The target is isoform 2 of 6-pyruvoyl tetrahydrobiopterin synthase from Percomorphaceae, or possibly one domain of it.

Target sequence: MAESSGNPPAERIGYITRVQSFSACHRLHSLRLSDEENKEVYGKCNNPYGHGHNYKVEVTVRGKIDPVTGMVMNLTDLKKCIEIRTFHQTFLLSLTSTTENLAVYIWDNMAKALPASLPYEIRIHETDKNIVVYRGE

Starting minibinder sequence: SRFTPEQMREAIREVYAENGLEEDGEELLVEFDEYFADYPNFTIPPEVFLAKLRSLAKQVKALQ

Here is the predicted structure of the unmutated complex.
């Protein structure tokens, strides 16, 4: 009886999400607008000292589930790579920018730090009702 | 007076060093320099910046 082989095991795709909650002061301000335009567009959110938020940032990666380890990637490595970087990125953007721009900035820096196939989605809950999603497009 | 980006860099290095986060601080400075390359004339009151920076450093330290 000839043994049937040569088909690779079916690849299984997993999604893992790291959720990061943190407190930040967030100012809405555009460097492409005058001070008067900024006050008119953003109102009280243009306060130079910021507007306090409890953000929740969800970083999702997508990839093959390794058949030996059972992981898409090591969660401890994802935590180390994303967690501190996300705090730094939110800090920098909290000085000048919007939640949409924060999502793009986090994505761009995640894409530099991780294998190109892994980044899938950045989801930021600015409030329980205001959610920004960016998928690298 | 107000902090310039150069003074902000100095504050980042000092506050992170005070928290034992020297390597993380150098990584932040790389991102800081990339971000503020387009905004060399940005300034911020020192007390506002330091409050934000010290809050950040505490949160990063708690992750260690």
């Amino acid at each position: 009886m000839a043994e049937s082989s040569g088909n690779p095991p079916a690849e299984r795709i997993g999604y893992i999400t790291r959720v990061q909650s943190f407190s930040a002061c967030h100012r809405l301000h555009s460097l492409r607008l005058s001070d008067e335009e900024n006050k008119e567009v953003y109102g009280k959110c243009n306060n130079p000292y910021g507007h306090g938020h409890n953000y929740k940032v969800e970083v999702t990666v997508r990839g093959k589930i390794d058949p030996v380890t059972g992981m898409v990637m090591n969660l401890t490595d994802l935590k180390k790579c994303i967690e501190i970087r996300t705090f730094h990125q939110t800090f920098l953007l909290s000085l000048t920018s919007t939640t949409e721009n924060l999502a793009v900035y986090i994505w761009d820096n995640m894409a530099k730090a991780l294998p190109a196939s892994l980044p899938y989605e950045i989801r930021i809950h600015e409030t329980d009702k205001n959610i920004v999603v960016y998928r690298g497009e | 007076s107000r902090f310039t980006p150069e003074q902000m860099r100095e504050a980042i290095r000092e506050v992170y060093a005070e928290n034992g986060l020297e390597e993380d601080g150098e990584e932040l400075l790389v991102e800081f320099d990339e971000y503020f390359a387009d905004y060399p004339n940005f300034t911020i009151p020192p007390e506002v910046f330091l409050a934000k920076l010290r809050s950040l450093a505490k949160q990063v330290k708690a992750l260690q």

All structures and outcomes described here are computational predictions, and none is an experimental measurement.

The first variant carries Gln59Arg, in helix 3 of the binder. Gln59 hydrogen-bonds to the backbone of target Ser23 and rests against target Phe87. The variant is predicted to be a weaker binder than its parent, the starting design. It has no reliable bound model, but a long, charged side chain may be a poor replacement for a neutral amide beside the target backbone.

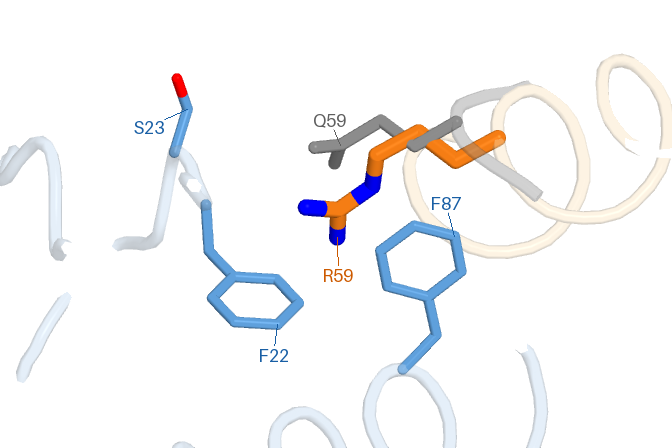
Gln59Arg near target Phe22, Ser23 and Phe87, with the old side chain in gray, the new one in orange and target residues in blue. Each close-up shows one of several predicted models, with close polar atoms joined by dashes; a bond that most other predictions lack is treated as absent in the text.

Asp24Tyr/Lys52Trp/Leu53Trp places large aromatic residues in helices 2 and 3. Asp24 only grazes target Ile84 and His88. Lys52 hydrogen-bonds to the backbone of target Cys25 and lies against Cys25, Phe91 and Leu95, while Leu53 touches target Phe91. Under these substitutions, predicted affinity falls sharply. The variant cannot be placed on the target with confidence. Crowding is a plausible cause, although no single substitution can be blamed.

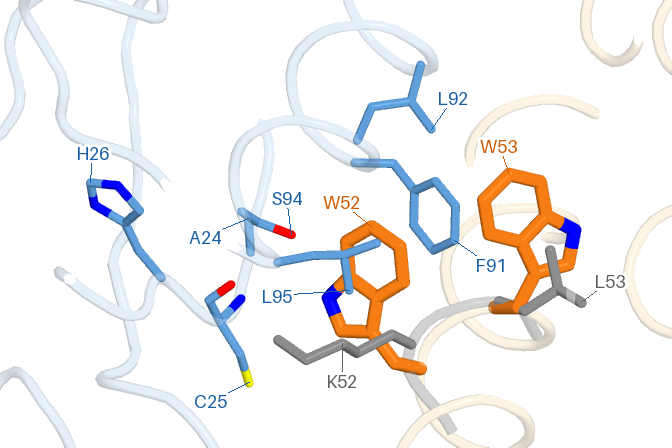
Lys52Trp and Leu53Trp near target Cys25, Phe91 and Leu95, with the variant superimposed on the parent's pose.

Gln59Lys replaces the glutamine that bridges target Ser23 and Phe87 with a flexible amine. When binding is modelled, the variant binds less strongly than the parent. Its position on the target is uncertain. As with arginine, the likely difficulty is that a longer, positively charged side chain does not reproduce the hydrogen bonding of the amide.

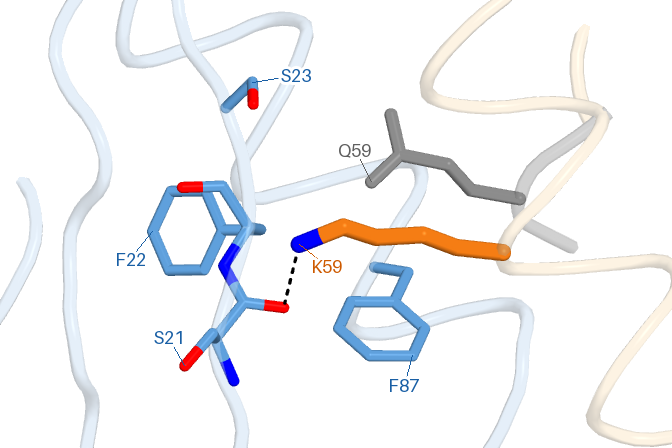
Gln59Lys beside target Ser21, Phe22, Ser23 and Phe87.

Leu63Ser alters the end of helix 3, where the leucine covers target Glu83, Ile84 and Phe87. Predicted binding worsens, and no dependable complex emerges. Serine is small and polar, so it probably leaves the hydrophobic surface of target Ile84 and Phe87 uncovered. The starting design remains the parent.

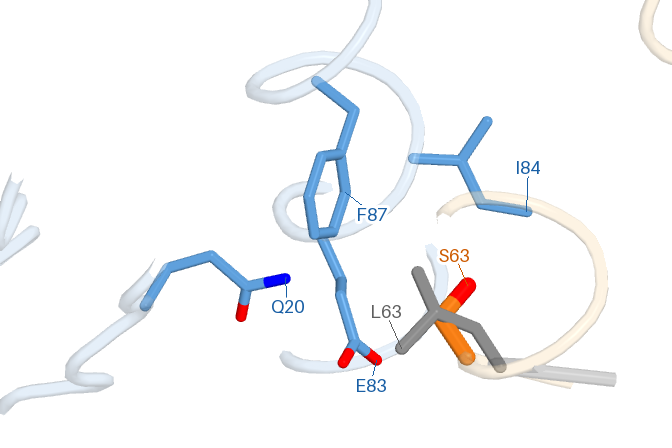
Leu63Ser near target Glu83, Ile84 and Phe87, with the variant superimposed on the parent's pose.

Leu53Val shortens a helix 3 side chain whose partner is target Phe91. This variant is predicted to bind about as well as the parent. Val53 still reaches Phe91, although binder Tyr39 loses touch with target Leu31. A smaller aliphatic residue appears sufficient here, but it offers no advantage and is not retained.

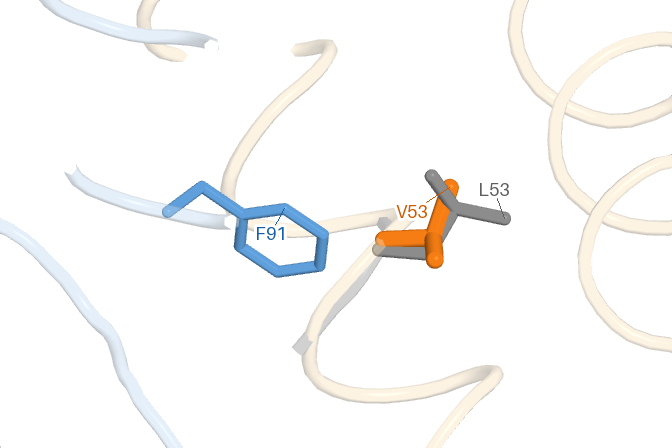
Leu53Val against target Phe91, with the parent superimposed on the variant's pose.

Phe36Trp/Glu47Val/Phe49Trp spans helices 2 and 3. Phe36 contacts target Leu95, Glu47 brushes target Tyr49, and Phe49 sits against target Phe91 and Leu95. Under these substitutions, computed affinity holds roughly steady. Trp36 has no persistent partner, Trp49 keeps only target Phe91, and Val47 meets target Pro48. Binder Glu27 gains contact with target Arg85 and a hydrogen bond to His88, while binder Phe32 leaves target Leu92. Gains and losses may cancel, and the parent is unchanged.

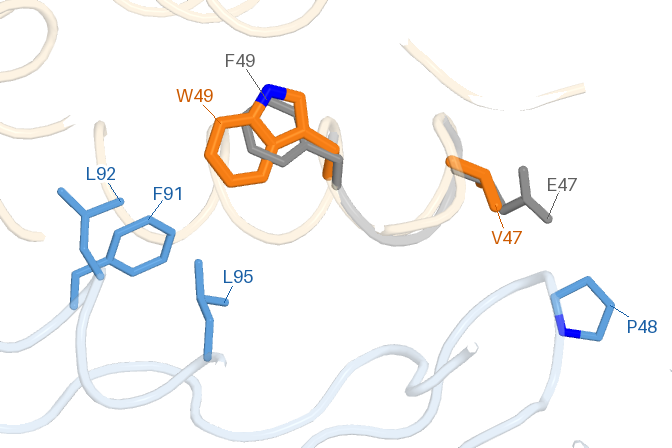
Phe49Trp and Glu47Val near target Pro48, Phe91 and Leu95, with the parent superimposed on the variant's pose.

Leu28Phe enlarges a helix 2 residue that lies against target His88 and Leu92. When binding is modelled, the variant binds far more strongly than the parent. Phe28 has the same partners, and its broad ring probably fills the space between them more completely. Elsewhere, binder Phe36 reaches target Leu92 and the backbone of binder Lys52 hydrogen-bonds to target Ser23, suggesting a closer overall fit. This variant becomes the parent.

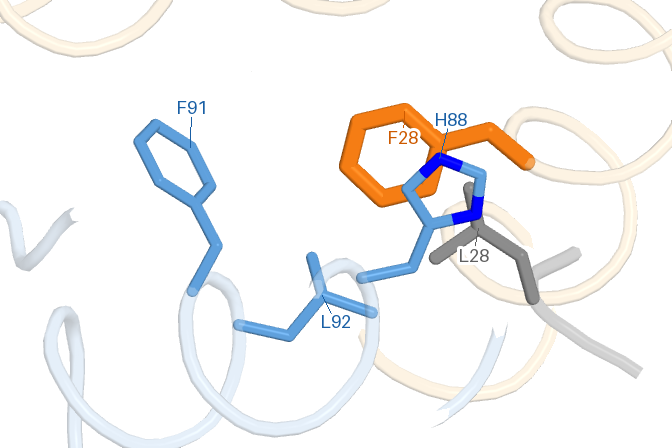
Leu28Phe among target His88, Phe91 and Leu92.

Lys52Pro introduces a proline into helix 3. In the current parent, Lys52 hydrogen-bonds to the backbone of target Ala24, His51 and His53, and lies along Ala24, Cys25 and Phe91. Predicted binding improves. Pro52 gives up the side-chain hydrogen bonds but preserves the nonpolar contacts and the backbone bond to target Ser23. Binder Met8 and Leu53 also gain contact with target Leu95 and Phe91, respectively. Although proline often disrupts helices, its compact, rigid ring may fit this target loop without the cost of burying a charge. The substitution is carried forward.

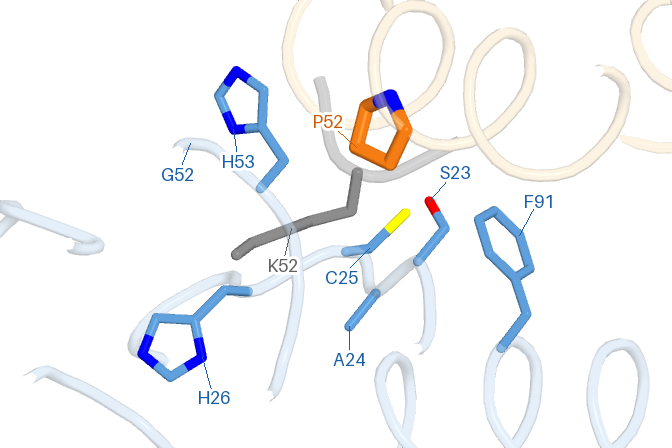
Lys52Pro beside target Ser23, Ala24, Cys25, His53 and Phe91.

Asp24Thr/Tyr35Glu/Phe42Tyr changes helix 2 and the following loop. Asp24 is at the margin of target Ile84 and His88. Tyr35 contacts target Leu92, Leu93 and Thr96, hydrogen-bonding to the last, and Phe42 contacts target Leu31, Leu95 and Thr96. The variant is predicted to be a stronger binder than the parent. Thr24 stays marginal, and Glu35 loses target Leu93 but keeps Leu92 and the bond to Thr96. Tyr42 now concentrates on target Leu95, adding a hydrogen bond to its backbone. That bond may help, but the effects cannot be separated. All three substitutions enter the parent.

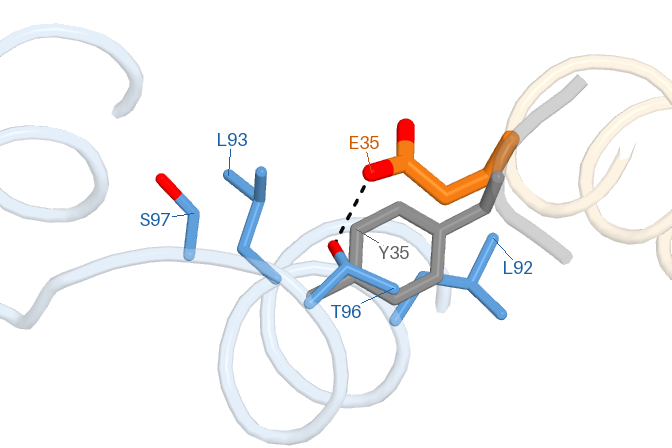
Tyr35Glu beside target Leu92, Leu93, Thr96 and Ser97.

Leu63Val shortens the side chain covering target Ile84 and Phe87. Under this substitution, predicted affinity drops steeply. Val63 touches the same residues, while the distant salt bridge between binder Glu31 and target Arg85 disappears. The local contacts do not explain so large an effect. Taken with the serine variant, it suggests that the reach of leucine matters, and perhaps also its greater preference for helices.

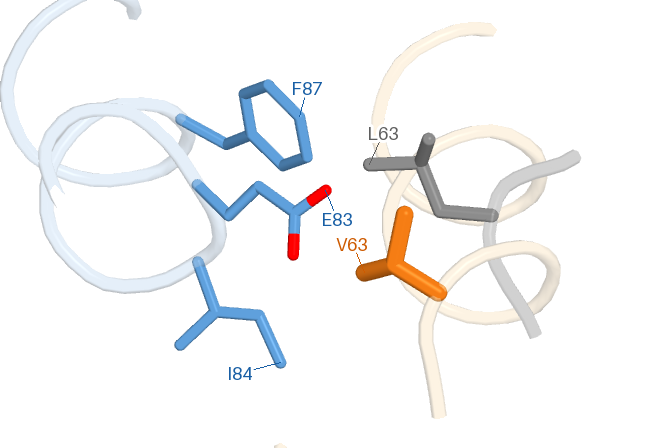
Leu63Val near target Glu83, Ile84 and Phe87.

Pro52Gly removes the ring that now rests against target Ala24, Cys25 and His53. In the model, the variant binds less strongly than the parent. Gly52 retains only the backbone hydrogen bond to target Ser23, and binder Glu35 and Phe36 lose hold of target Thr96 and Leu95, respectively. The benefit of proline therefore seems to involve its packing and rigidity as well as the removal of lysine.

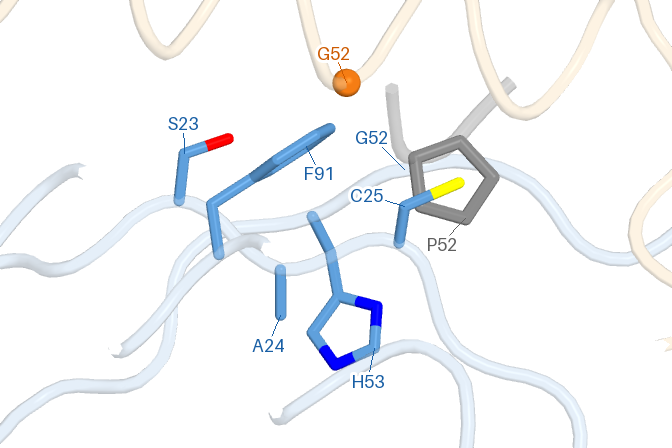
Pro52Gly beside target Ser23, Ala24, Cys25 and His53.

Glu35Tyr/Tyr42Phe/Gln59Lys restores two starting residues and revisits lysine at position 59. Glu35 hydrogen-bonds to target Thr96, and Tyr42 to the backbone of target Leu95. Gln59 now bonds to the backbone of target Ser21 and Ser23 while touching Phe22 and Phe87. Predicted binding worsens. Tyr35 and Phe42 recover their broader nonpolar contacts, but the bond to target Leu95 is gone. Lys59 bonds to target Asn54 in place of the serine backbones. The result agrees with the earlier lysine variant, although the reversions may also contribute.

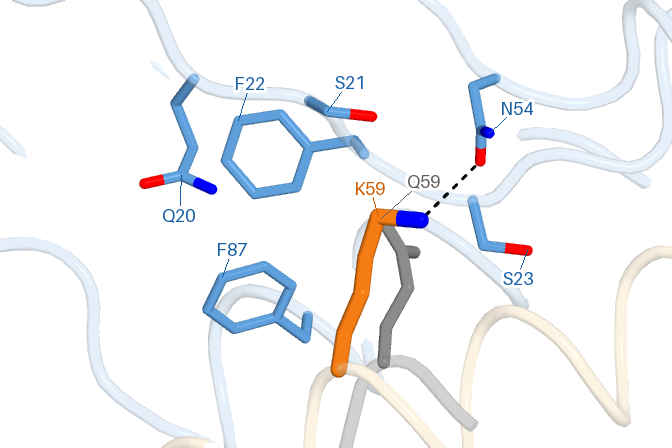
Gln59Lys among target Ser21, Phe22, Ser23, Asn54 and Phe87.

Phe28His/Glu31Lys/Gln64Arg affects helix 2 and the C-terminus. Phe28 nestles against target His88, Phe91 and Leu92. Glu31 forms a salt bridge with target Arg85 and a hydrogen bond with Gln89, and Gln64 skims target Ile84. The variant is predicted to be a much weaker binder than the parent, and no bound arrangement can be trusted. Histidine makes a hydrophobic contact more polar, and lysine would put a positive charge opposite target Arg85. Either could be damaging, but neither is tested alone.

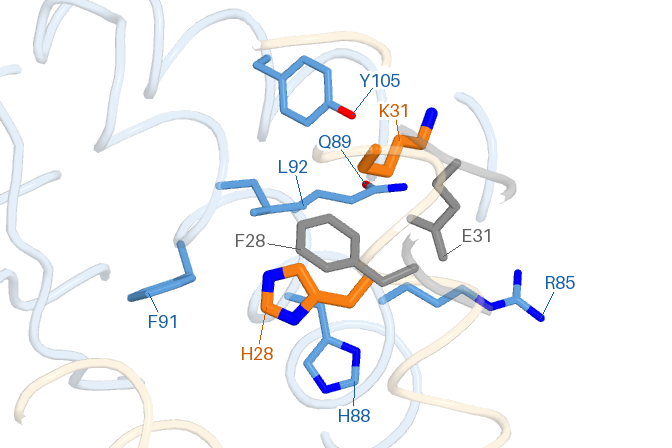
Glu31Lys and Phe28His near target Arg85, His88, Gln89, Phe91 and Leu92.

Gln59Asn keeps the amide that bonds to the backbone of target Ser21 and Ser23 but shortens it by one methylene. Under this substitution, computed affinity goes down. Asn59 still bonds to target Ser23 and touches Phe87, but no longer reaches Ser21 or Phe22. The hydrogen bond from the binder backbone to target Ser23 also shifts from Pro52 to Leu56. Together with the arginine and lysine variants, this suggests that the site selects for both the length and the neutral amide of glutamine.

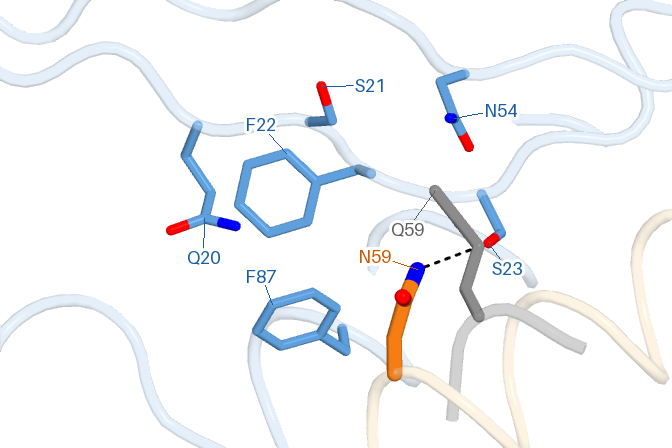
Gln59Asn among target Ser21, Phe22, Ser23 and Phe87.

Leu56Phe enlarges a helix 3 residue seated against target Phe87, His88 and Phe91. When binding is modelled, the variant binds far less strongly than the parent. Phe56 keeps these partners and adds target Phe22. However, binder Pro52 loses its bond to target Ser23 and its contact with His53, and binder Val60 leaves target Ile84. The ring probably overfills the site and displaces the helix on either side.

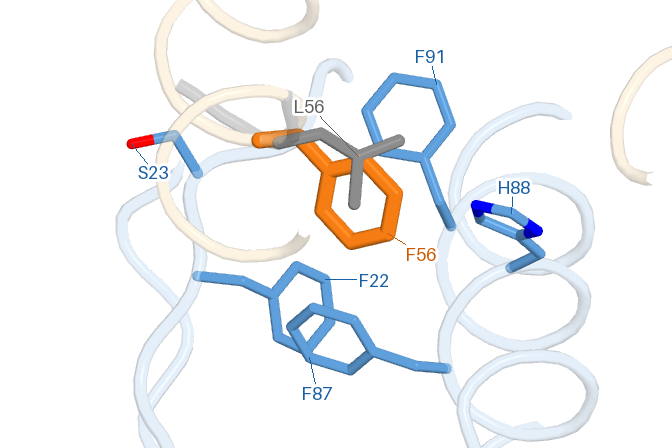
Leu56Phe among target Phe22, Phe87, His88 and Phe91, with the parent superimposed on the variant's pose.

Phe49Met puts a flexible chain in place of the helix 3 ring that spans target Phe91 and Leu95. Predicted binding worsens greatly. Met49 reaches only Phe91, and binder Glu35 detaches from target Leu92 and Thr96. Trp49 also lacks the Leu95 contact in an earlier, roughly neutral combination, so that loss may not be the whole explanation. A flat, rigid ring may be needed to support the neighbouring interface.

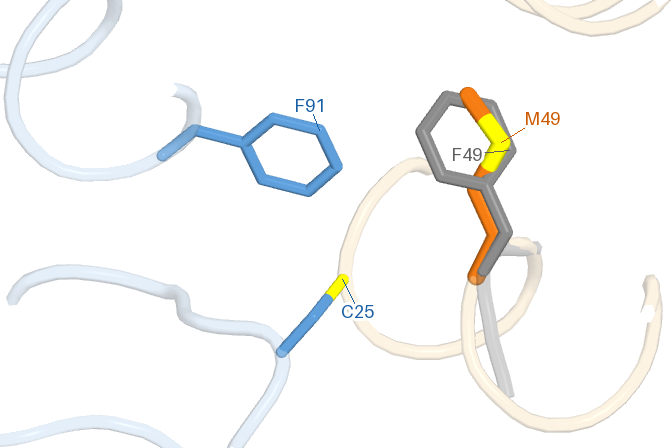
Phe49Met near target Cys25 and Phe91, with the parent superimposed on the variant's pose.

Phe49Tyr adds a hydroxyl to the same ring between target Phe91 and Leu95. The variant is predicted to be a far weaker binder than the parent, and it yields no convincing model of the complex. Since tryptophan is tolerated in combination, size alone is an unlikely cause. The hydroxyl may instead point into a nonpolar space with no hydrogen-bonding partner.

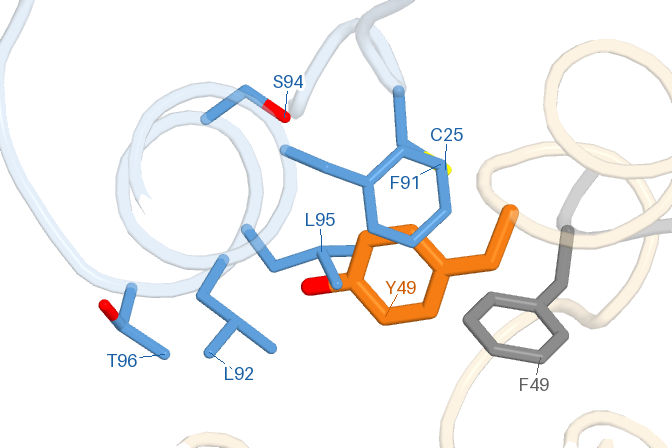
Phe49Tyr near target Phe91, Leu92 and Leu95, with the variant superimposed on the parent's pose.

Ile44Gly removes a side chain from the loop before helix 3, where it makes only a glancing contact with target Leu95. Under this substitution, predicted affinity declines. Gly44 forms a backbone-to-backbone hydrogen bond with target Pro48, but binder Tyr42 and Glu35 lose their bonds to target Leu95 and Thr96, respectively. Isoleucine may hold the loop in a shape that positions these residues.

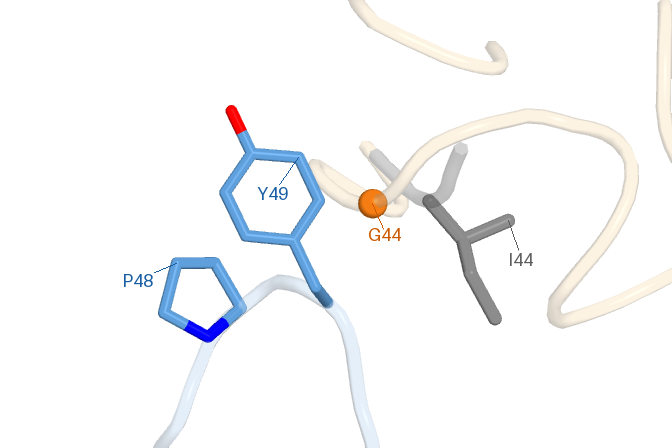
Ile44Gly near target Pro48 and Tyr49, with the parent superimposed on the variant's pose.

The best design overall carries Asp24Thr/Leu28Phe/Tyr35Glu/Phe42Tyr/Lys52Pro. It is predicted to bind far more strongly than the starting design, and its interface is modelled with confidence.

Final sequence: SRFTPEQMREAIREVYAENGLEETGEEFLVEFDEEFADYPNYTIPPEVFLAPLRSLAKQVKALQ

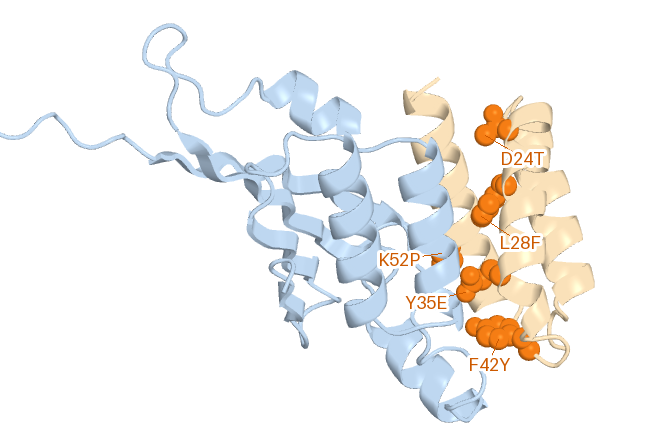
The final complex, with the target in pale blue, the binder in pale orange and the side chains that differ from the start as orange spheres.

The predictions favor a binder that covers the largely hydrophobic helical surface formed by target Ile84, Phe87, His88, Phe91, Leu92 and Leu95 with closely fitted side chains. In the binder, this means phenylalanine at positions 28 and 49 and leucine at 56 and 63, while position 53 accepts leucine or valine. Against the target loop at Ala24 and Cys25, they favor a compact, rigid proline at binder position 52.

Around this core, the favored polar contacts are led by binder Gln59, whose amide reaches the backbone of target Ser21 and Ser23. The best design also pairs binder Glu31 with target Arg85, binder Glu35 with target Thr96, and binder Tyr42 with the backbone of target Leu95, although none of these is tested in isolation.

The predictions disfavor positively charged or shorter residues at binder position 59, an aromatic ring at 56, smaller residues at 63, methionine or tyrosine at 49, and glycine at 44 or 52. Extra bulk is favored only where there appears to be room, as at position 28, and a new contact is of little predicted value when it displaces established ones.